# Substitutions in a minibinder against a 4'-phosphopantetheinyl transferase domain-containing protein

The target was a 4'-phosphopantetheinyl transferase domain-containing protein from unclassified Candidatus Bathyarchaeota.

Target sequence: MGLDTGIKGLGVDLMEIERLKRSVERRGRRLLEKIFTEEEIRYCFSMGEPYQHLAARFCLKEAVLKAFGLGLGRGVTLRDIEVKLNELGKPYVEIHGRLKEKAEKSGVSRIIVSMSHSGEYAIAVAILTG

Starting binder sequence: SSEEKYKKGALAIVKKLAKEFGKMSKEEREELRKAFEEIAEKKEDYTPEEILALRKMAEIVKNPPASFFALQ

This is the structural model for those sequences.
Amino acid sequence: MGLDTGIKGLGVDLMEIERLKRSVERRGRRLLEKIFTEEEIRYCFSMGEPYQHLAARFCLKEAVLKAFGLGLGRGVTLRDIEVKLNELGKPYVEIHGRLKEKAEKSGVSRIIVSMSHSGEYAIAVAILTG
Amino acid sequence: SSEEKYKKGALAIVKKLAKEFGKMSKEEREELRKAFEEIAEKKEDYTPEEILALRKMAEIVKNPPASFFALQ
Repeated sequence: MGLDTGIKGLGVDLMEIERLKRSVERRGRRLLEKIFTEEEIRYCFSMGEPYQHLAARFCLKEAVLKAFGLGLGRGVTLRDIEVKLNELGKPYVEIHGRLKEKAEKSGVSRIIVSMSHSGEYAIAVAILTG
Repeated sequence: SSEEKYKKGALAIVKKLAKEFGKMSKEEREELRKAFEEIAEKKEDYTPEEILALRKMAEIVKNPPASFFALQ
């Protein structure tokens, strides 16, 4: 349903879950707090296997940045992309700060997202429409 | 090999992801297929593994499994 006005951007990200786990083990909670909101951390660690859920959300944040054609820095952080679940468990994102301003200026009114994990990998896609 | 493990595991998650987009109308799926392929041609922003995933998503979105229609 989200493509009636066409695609304004698209990004994908794929990563090995163990790579994120090793990075967090090496750098500690400080790394988690640079990437994720407190709510995201709390939710993922309530799960039996937190790193597959964290990796999926990391991939989704990266996919959103790629969809906008942006890198990190200059007022944009991965925390500016919040990954949430609706009542049916489907992911959606809320964007903040300068990323939100860019979306408004570019006419992006919807961000259609999906994320998944299986075995050793996580993947996400983000589609900008509006 | 690591390439074979990637292909097997990645195909499973790509199929799940593409299934979500395969529920769109035929016109919406064609637009999405084109977008996946266009981005895969811009190799400088993506790893070879991500390019493979993009191309596979385009293929699955074009030809979604028959089970999509049984649930419509």

All structures and binding changes reported here were predicted computationally, not observed in experiments.

## 1. E28L

Due to E28L, the predicted interaction was undermined relative to the reference, the best design so far and initially the starting binder. E28, in binder helix 2, had rested against target L3. Leucine might have suited that nonpolar neighbour, but the variant could not be placed reliably, leaving the loss unexplained.

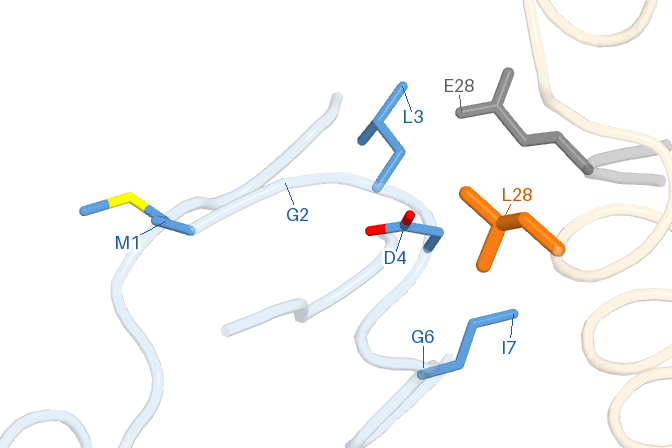
E28L beside target M1, G2, L3, D4, G6 and I7, with the old side chain in gray, the new one in orange and target residues in blue. In every panel, a dashed line is a polar contact in that particular model; the text follows the consensus of the predictions, so the two can differ.

## 2. E31N

In the reference, E31N seemed strongly unfavorable to predicted binding. E31, in helix 2, had lain against target G6 and I7 and hydrogen-bonded to the I7 backbone. No dependable binding mode emerged for the variant. Asparagine is shorter and uncharged, and may have been unable to maintain that bond.

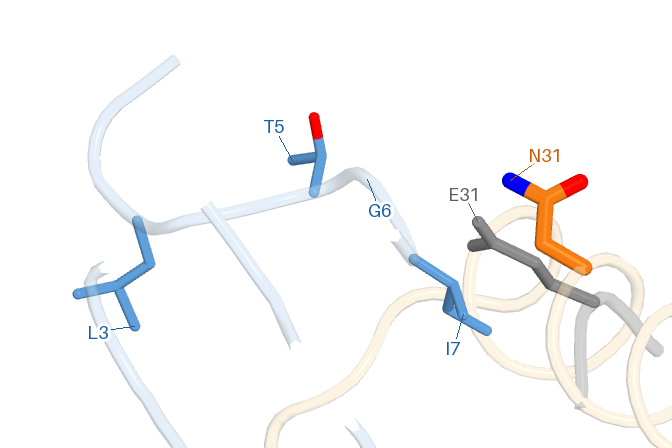
E31N with target L3, T5, G6 and I7.

## 3. F36L+E49K

The F36L+E49K change hurt predicted binding. In helix 2, L36 kept the contact that phenylalanine had made with target L10. In helix 3, E49 had only grazed target L14, whereas K49 packed against it and hydrogen-bonded to target Y121. Binder E20 also gained contact with target I112. Losing the aromatic ring may have outweighed these additions, but neither substitution was tested alone.

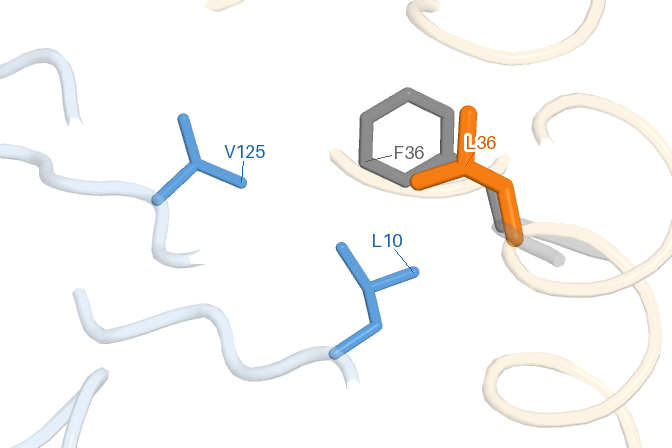
F36L with target L10 and V125.

## 4. Y46V

The Y46V variant was expected to bind more weakly than the reference. From a binder loop, Y46 had packed against target V12 and K66 and hydrogen-bonded to the V12 backbone. The variant's placement was uncertain, but valine was probably too short to span both residues, and it has no hydroxyl group.

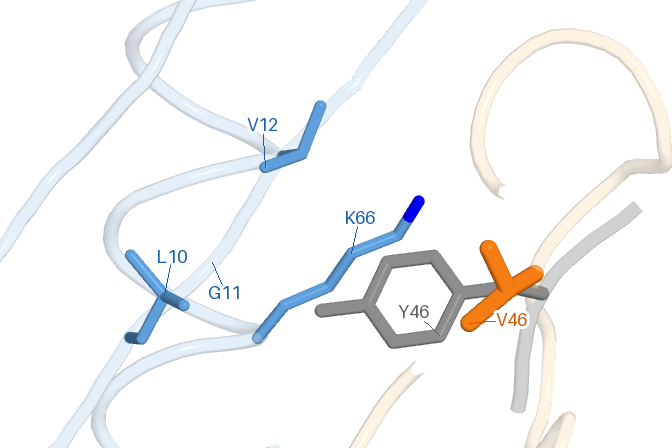
Y46V with target L10, G11, V12 and K66.

## 5. K16L

Carrying K16L, the binder was predicted to engage the target less readily. K16, in helix 1, had merely brushed target S116, and the variant gave no trustworthy complex. So marginal a contact did not explain the cost of exchanging a charged side chain for a nonpolar one.

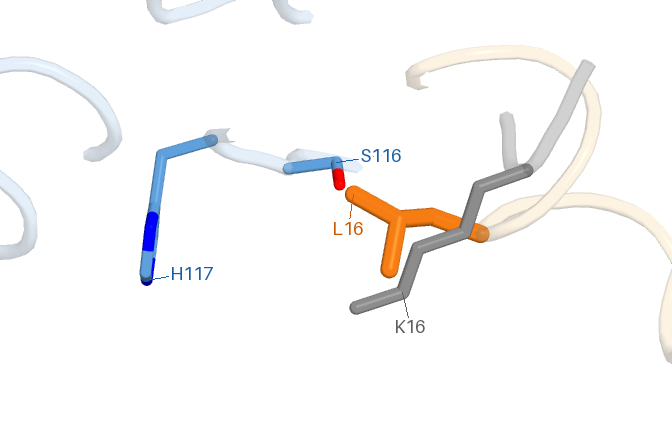
K16L laid onto the earlier design's pose, with target S116 and H117.

## 6. E50Y

Due to E50Y, the modelled interaction was weakened. E50, in helix 3, had formed a salt bridge with target K66, packed against target L14 and hydrogen-bonded to its backbone, while lying near the like charge of target D13. The new geometry was unresolved, but losing the carboxylate's partners plausibly cost more than was gained by relieving the repulsion.

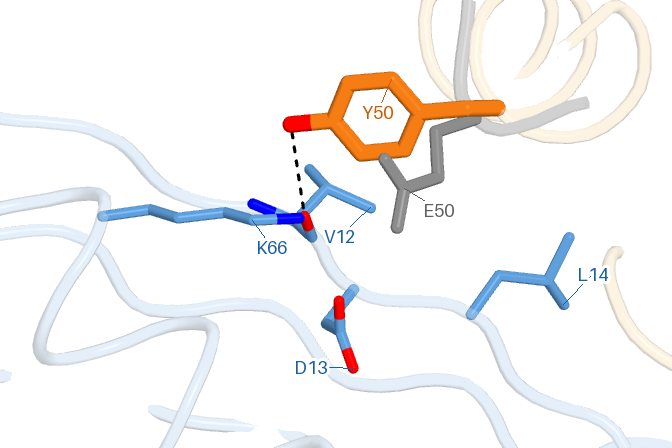
E50Y with target V12, D13, L14 and K66.

## 7. E50V

When placed in the reference, E50V appeared unfavorable to predicted binding. No reliable pose was obtained. Short and nonpolar, valine could replace neither the salt bridge to target K66 nor a side-chain hydrogen bond to target L14, and its branching may also have suited helix 3 poorly.

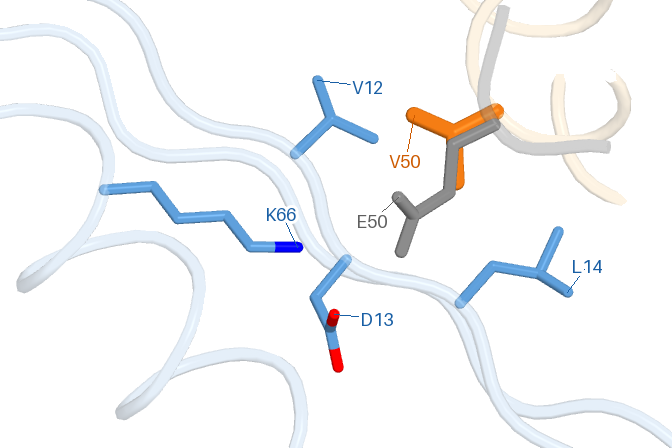
E50V with target V12, D13, L14 and K66.

## 8. E50L

The E50L change hurt computed binding severely, and the binder's position was again uncertain. Leucine is well suited to helices, so poor helix formation could not account for all three losses at this position. Their common feature was removal of the carboxylate near target K66 and L14, although why leucine fared worst was unclear.

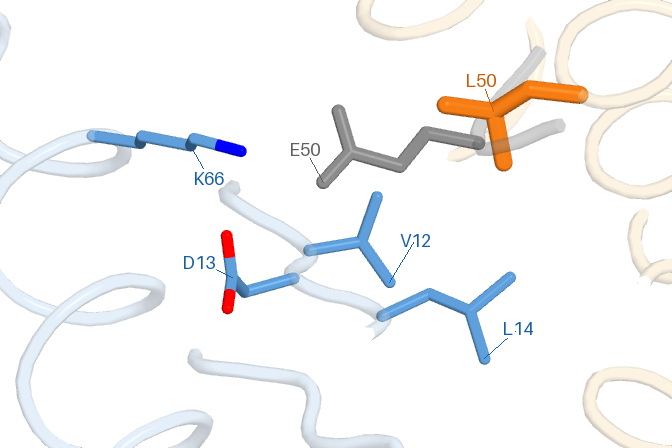
E50L laid onto the earlier design's pose, with target V12, D13, L14 and K66.

## 9. F21W+Y46F

The F21W+Y46F variant was expected to bind far more weakly than the reference. F21, in helix 1, had made no persistent target contact, while Y46 had engaged target V12 and K66. The bulk of tryptophan or the loss of the tyrosine hydroxyl near the V12 backbone could have contributed. With both changed together and no credible pose, their effects could not be separated.

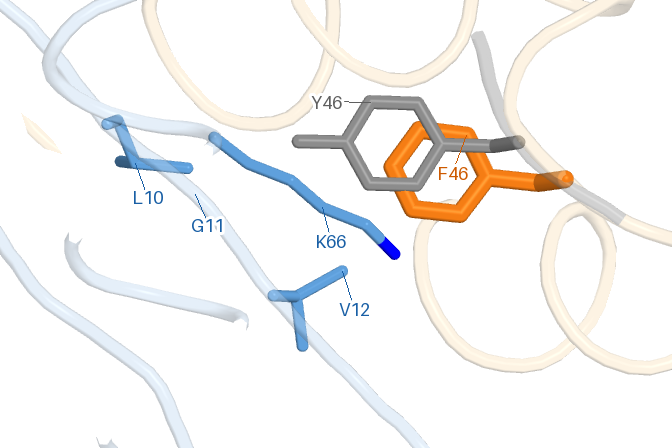
Y46F laid onto the earlier design's pose, with target L10, G11, V12 and K66.

## 10. L17K+A35V

With L17K+A35V, the binder was predicted to engage the target much less readily. L17, in helix 1, had packed against target S114 and V125, and A35, in helix 2, had lightly touched target I7 and L10. The new contacts could not be established. Lysine may have buried a charge against V125, or the larger residue at binder position 35 may have crowded the interface.

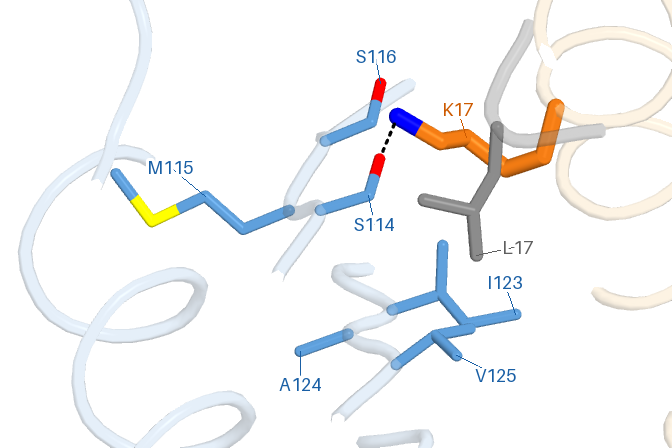
L17K with target S114, M115, S116, I123, A124 and V125.

## 11. L17F

Due to L17F, the predicted interaction was greatly undermined, and no well-defined complex remained. Phenylalanine preserved the nonpolar character of leucine, which suggested that the surface at target S114 and V125 also selected for size and shape.

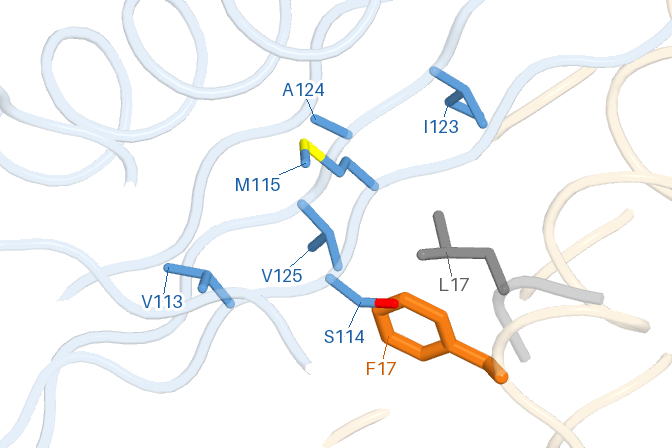
L17F laid onto the earlier design's pose, with target V113, S114, M115, I123, A124 and V125.

## 12. E31S

Introduced into the reference, E31S seemed highly unfavorable to modelled binding. Its contacts were indeterminate, but serine, like asparagine, probably lacked the reach and charge with which glutamate had lain along target G6 and bonded to the backbone of target I7.

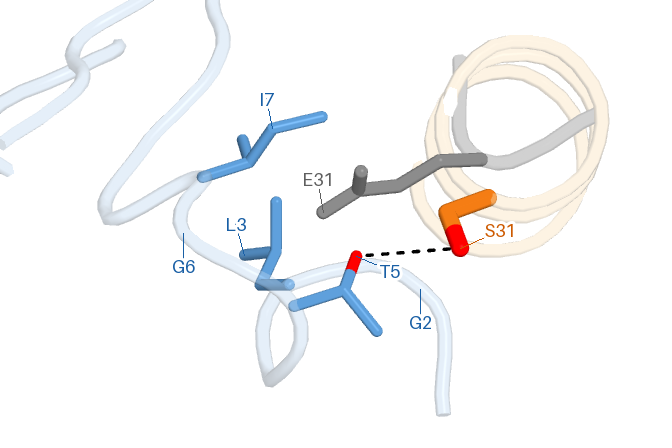
E31S with target G2, L3, T5, G6 and I7.

## 13. I39F

The I39F change was roughly neutral for predicted binding and was not retained. In helix 2, phenylalanine kept isoleucine's contact with target L10 and also reached G9. Binder E49 and E50 gained packing against target L14 and D13, respectively. However, binder Y46 lost its hydrogen bond to target V12, and binder M57 lost contact with target I123, so gains and losses may have cancelled.

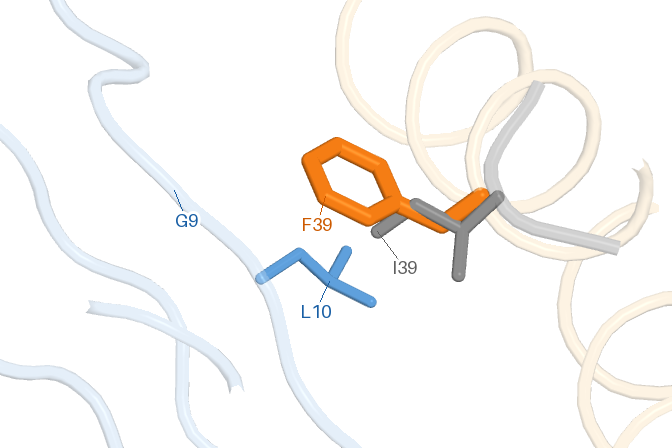
I39F with target G9 and L10.

## 14. K23L

The K23L variant was expected to bind more strongly, and it became the reference. Neither lysine nor leucine at this loop position touched the target consistently. Elsewhere, binder L17 gained a backbone hydrogen bond to target S114 and packing against target M115 and A124, while binder M57 lost contact with target I123. The benefit may therefore have been indirect, through better seating of helix 1.

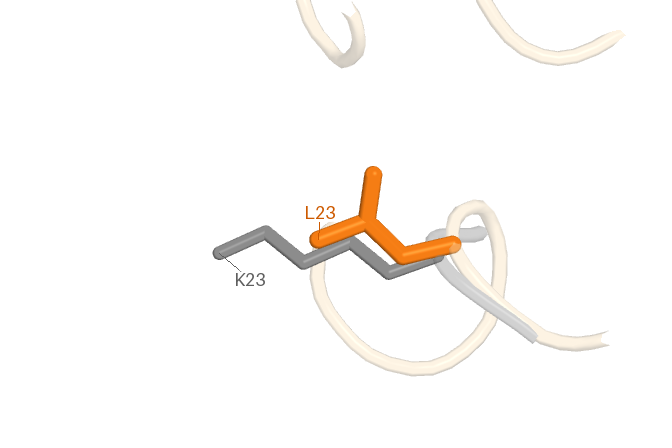
K23L, with no target residue close enough to be drawn.

## 15. L54F

Bearing L54F, the binder was predicted to engage the target far less readily than the new reference. L54, in helix 3, had made a hydrophobic contact with target V12. The variant could not be positioned with confidence, possibly because a rigid ring did not fit the space that leucine had filled.

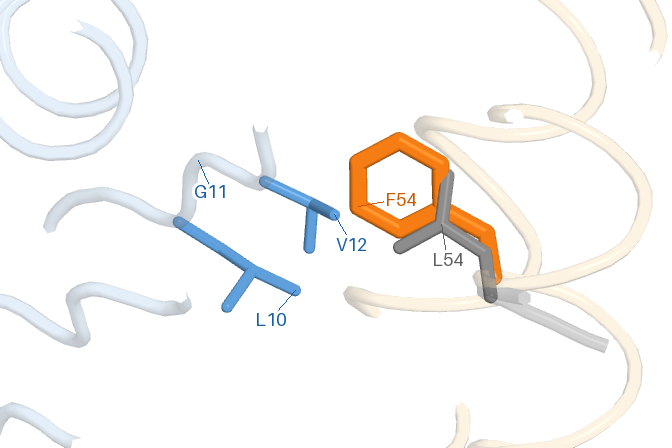
L54F with target L10, G11 and V12.

## 16. S2L

S2L left the predicted interaction essentially undisturbed and was not carried forward. At the start of helix 1, neither serine nor leucine made lasting contact with the target, so the added nonpolar surface apparently had no partner.

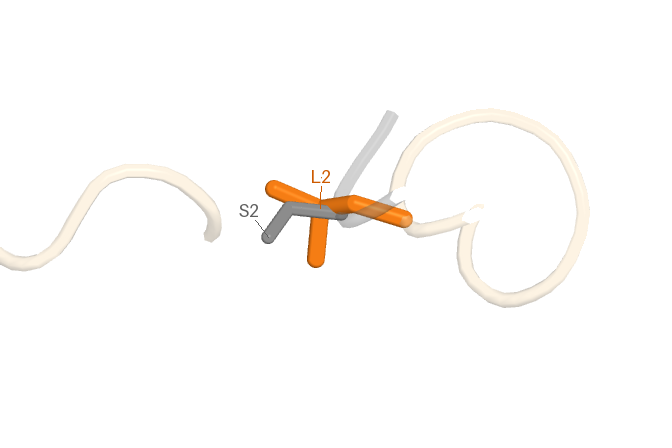
S2L, with no target residue near enough to be shown.

## 17. E31F

In the reference, E31F appeared strongly unfavorable to computed binding. E31 had contacted target L3, G6 and I7 and retained its bond to the I7 backbone, whereas the variant had no convincing pose. A large nonpolar residue thus incurred a heavy loss, as had two smaller polar ones, suggesting that the site favored glutamate's combination of length and hydrogen-bonding ability.

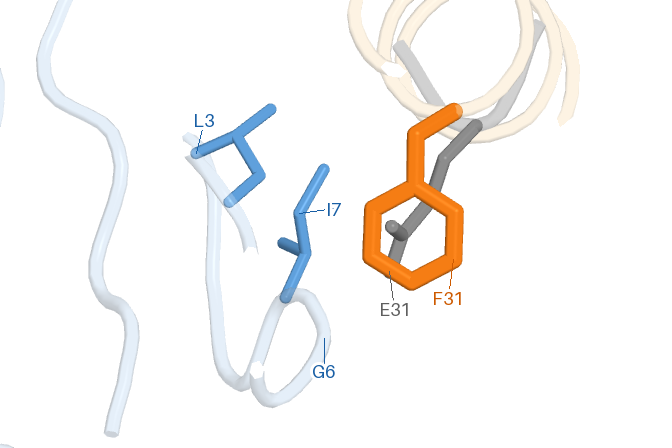
E31F with target L3, G6 and I7.

## 18. D45I

The D45I change helped predicted binding and joined K23L in the reference. The loop residue D45 had lacked a stable target contact, but I45 packed against target K66, presumably along the hydrocarbon part of the lysine. Binder M24 and M57 gained contacts with target M1 and V125, respectively. Target S114 also exchanged its hydrogen bond with the backbone of binder L17 for one with binder E20, so the benefit may not have been wholly local.

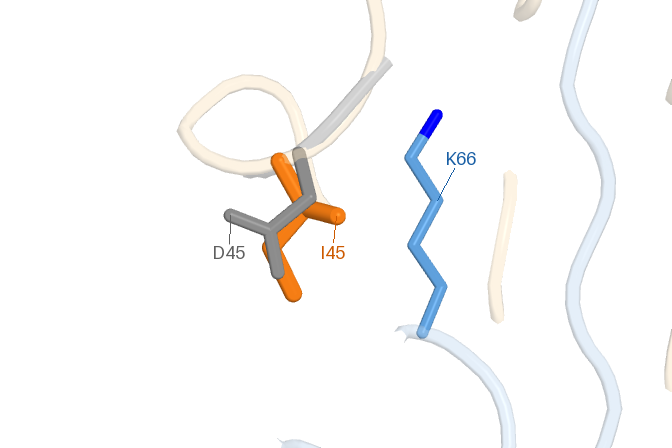
D45I with target K66.

## 19. F21D+I39A

The F21D+I39A variant was expected to bind more strongly than the reference, and both substitutions were kept. In helix 1, F21 had by then come to rest against target V125 and I127. D21 instead formed a salt bridge with target K90 and packed against target I112. In helix 2, alanine left only a glancing contact with target L10, where I39 had packed.

The binder also shifted. Its K5 gained contact with target Y121, its I13 gained target M115 and S114 while losing S118, and its A10 parted from target L14 and Y121. The new charge pair may have favored this arrangement, or the smaller alanine may have permitted it, but neither substitution was isolated.

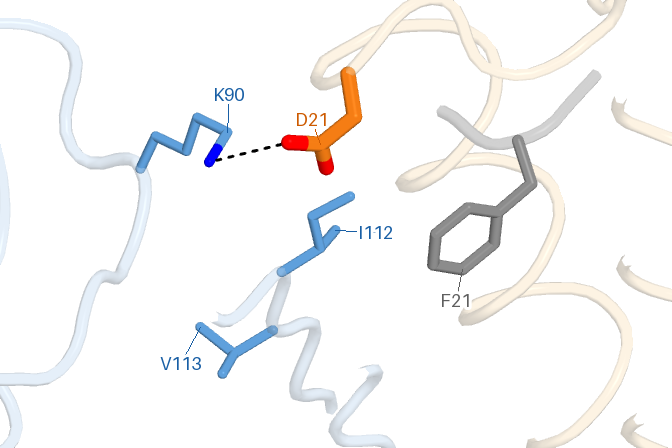
F21D with target K90, I112 and V113, the old binder laid onto the new pose.

## The resulting design and the target's preferences

The best design carried F21D+K23L+I39A+D45I. Its predicted binding was far better than that of the starting binder, and its interface was modelled with confidence.

Final binder sequence: SSEEKYKKGALAIVKKLAKEDGLMSKEEREELRKAFEEAAEKKEIYTPEEILALRKMAEIVKNPPASFFALQ

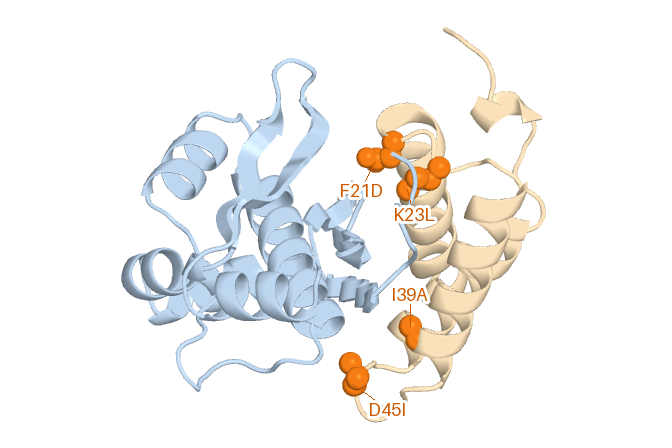
The whole final complex, with the target in pale blue, the binder in pale orange and the side chains that differ from the start as orange spheres.

The predictions favored closely fitted nonpolar side chains along the target's strands. Binder I13 and L17 covered the region around target S114 and V125, binder A35 and F36 met target L10, and binder L54 and M57 met target V12. Leucine was much preferred to phenylalanine at binder positions 17 and 54. Aliphatic residues also helped in the loops, with I45 against target K66 and L23 reaching target G2, L3 and I112 in the final complex.

Around this packing, the predictions favored specific polar partners: glutamate at binder position 31 for the backbone of target I7, glutamate at 50 for target K66 and the L14 backbone, and tyrosine at 46 for target V12 and K66. Aspartate at 21, facing target K90, was supported only in combination with alanine at 39. They argued against replacing binder E31, E50 or Y46, placing aromatic bulk at 17 or 54, and adding hydrophobicity indiscriminately, since leucine at binder positions 16 and 28 weakened predicted binding.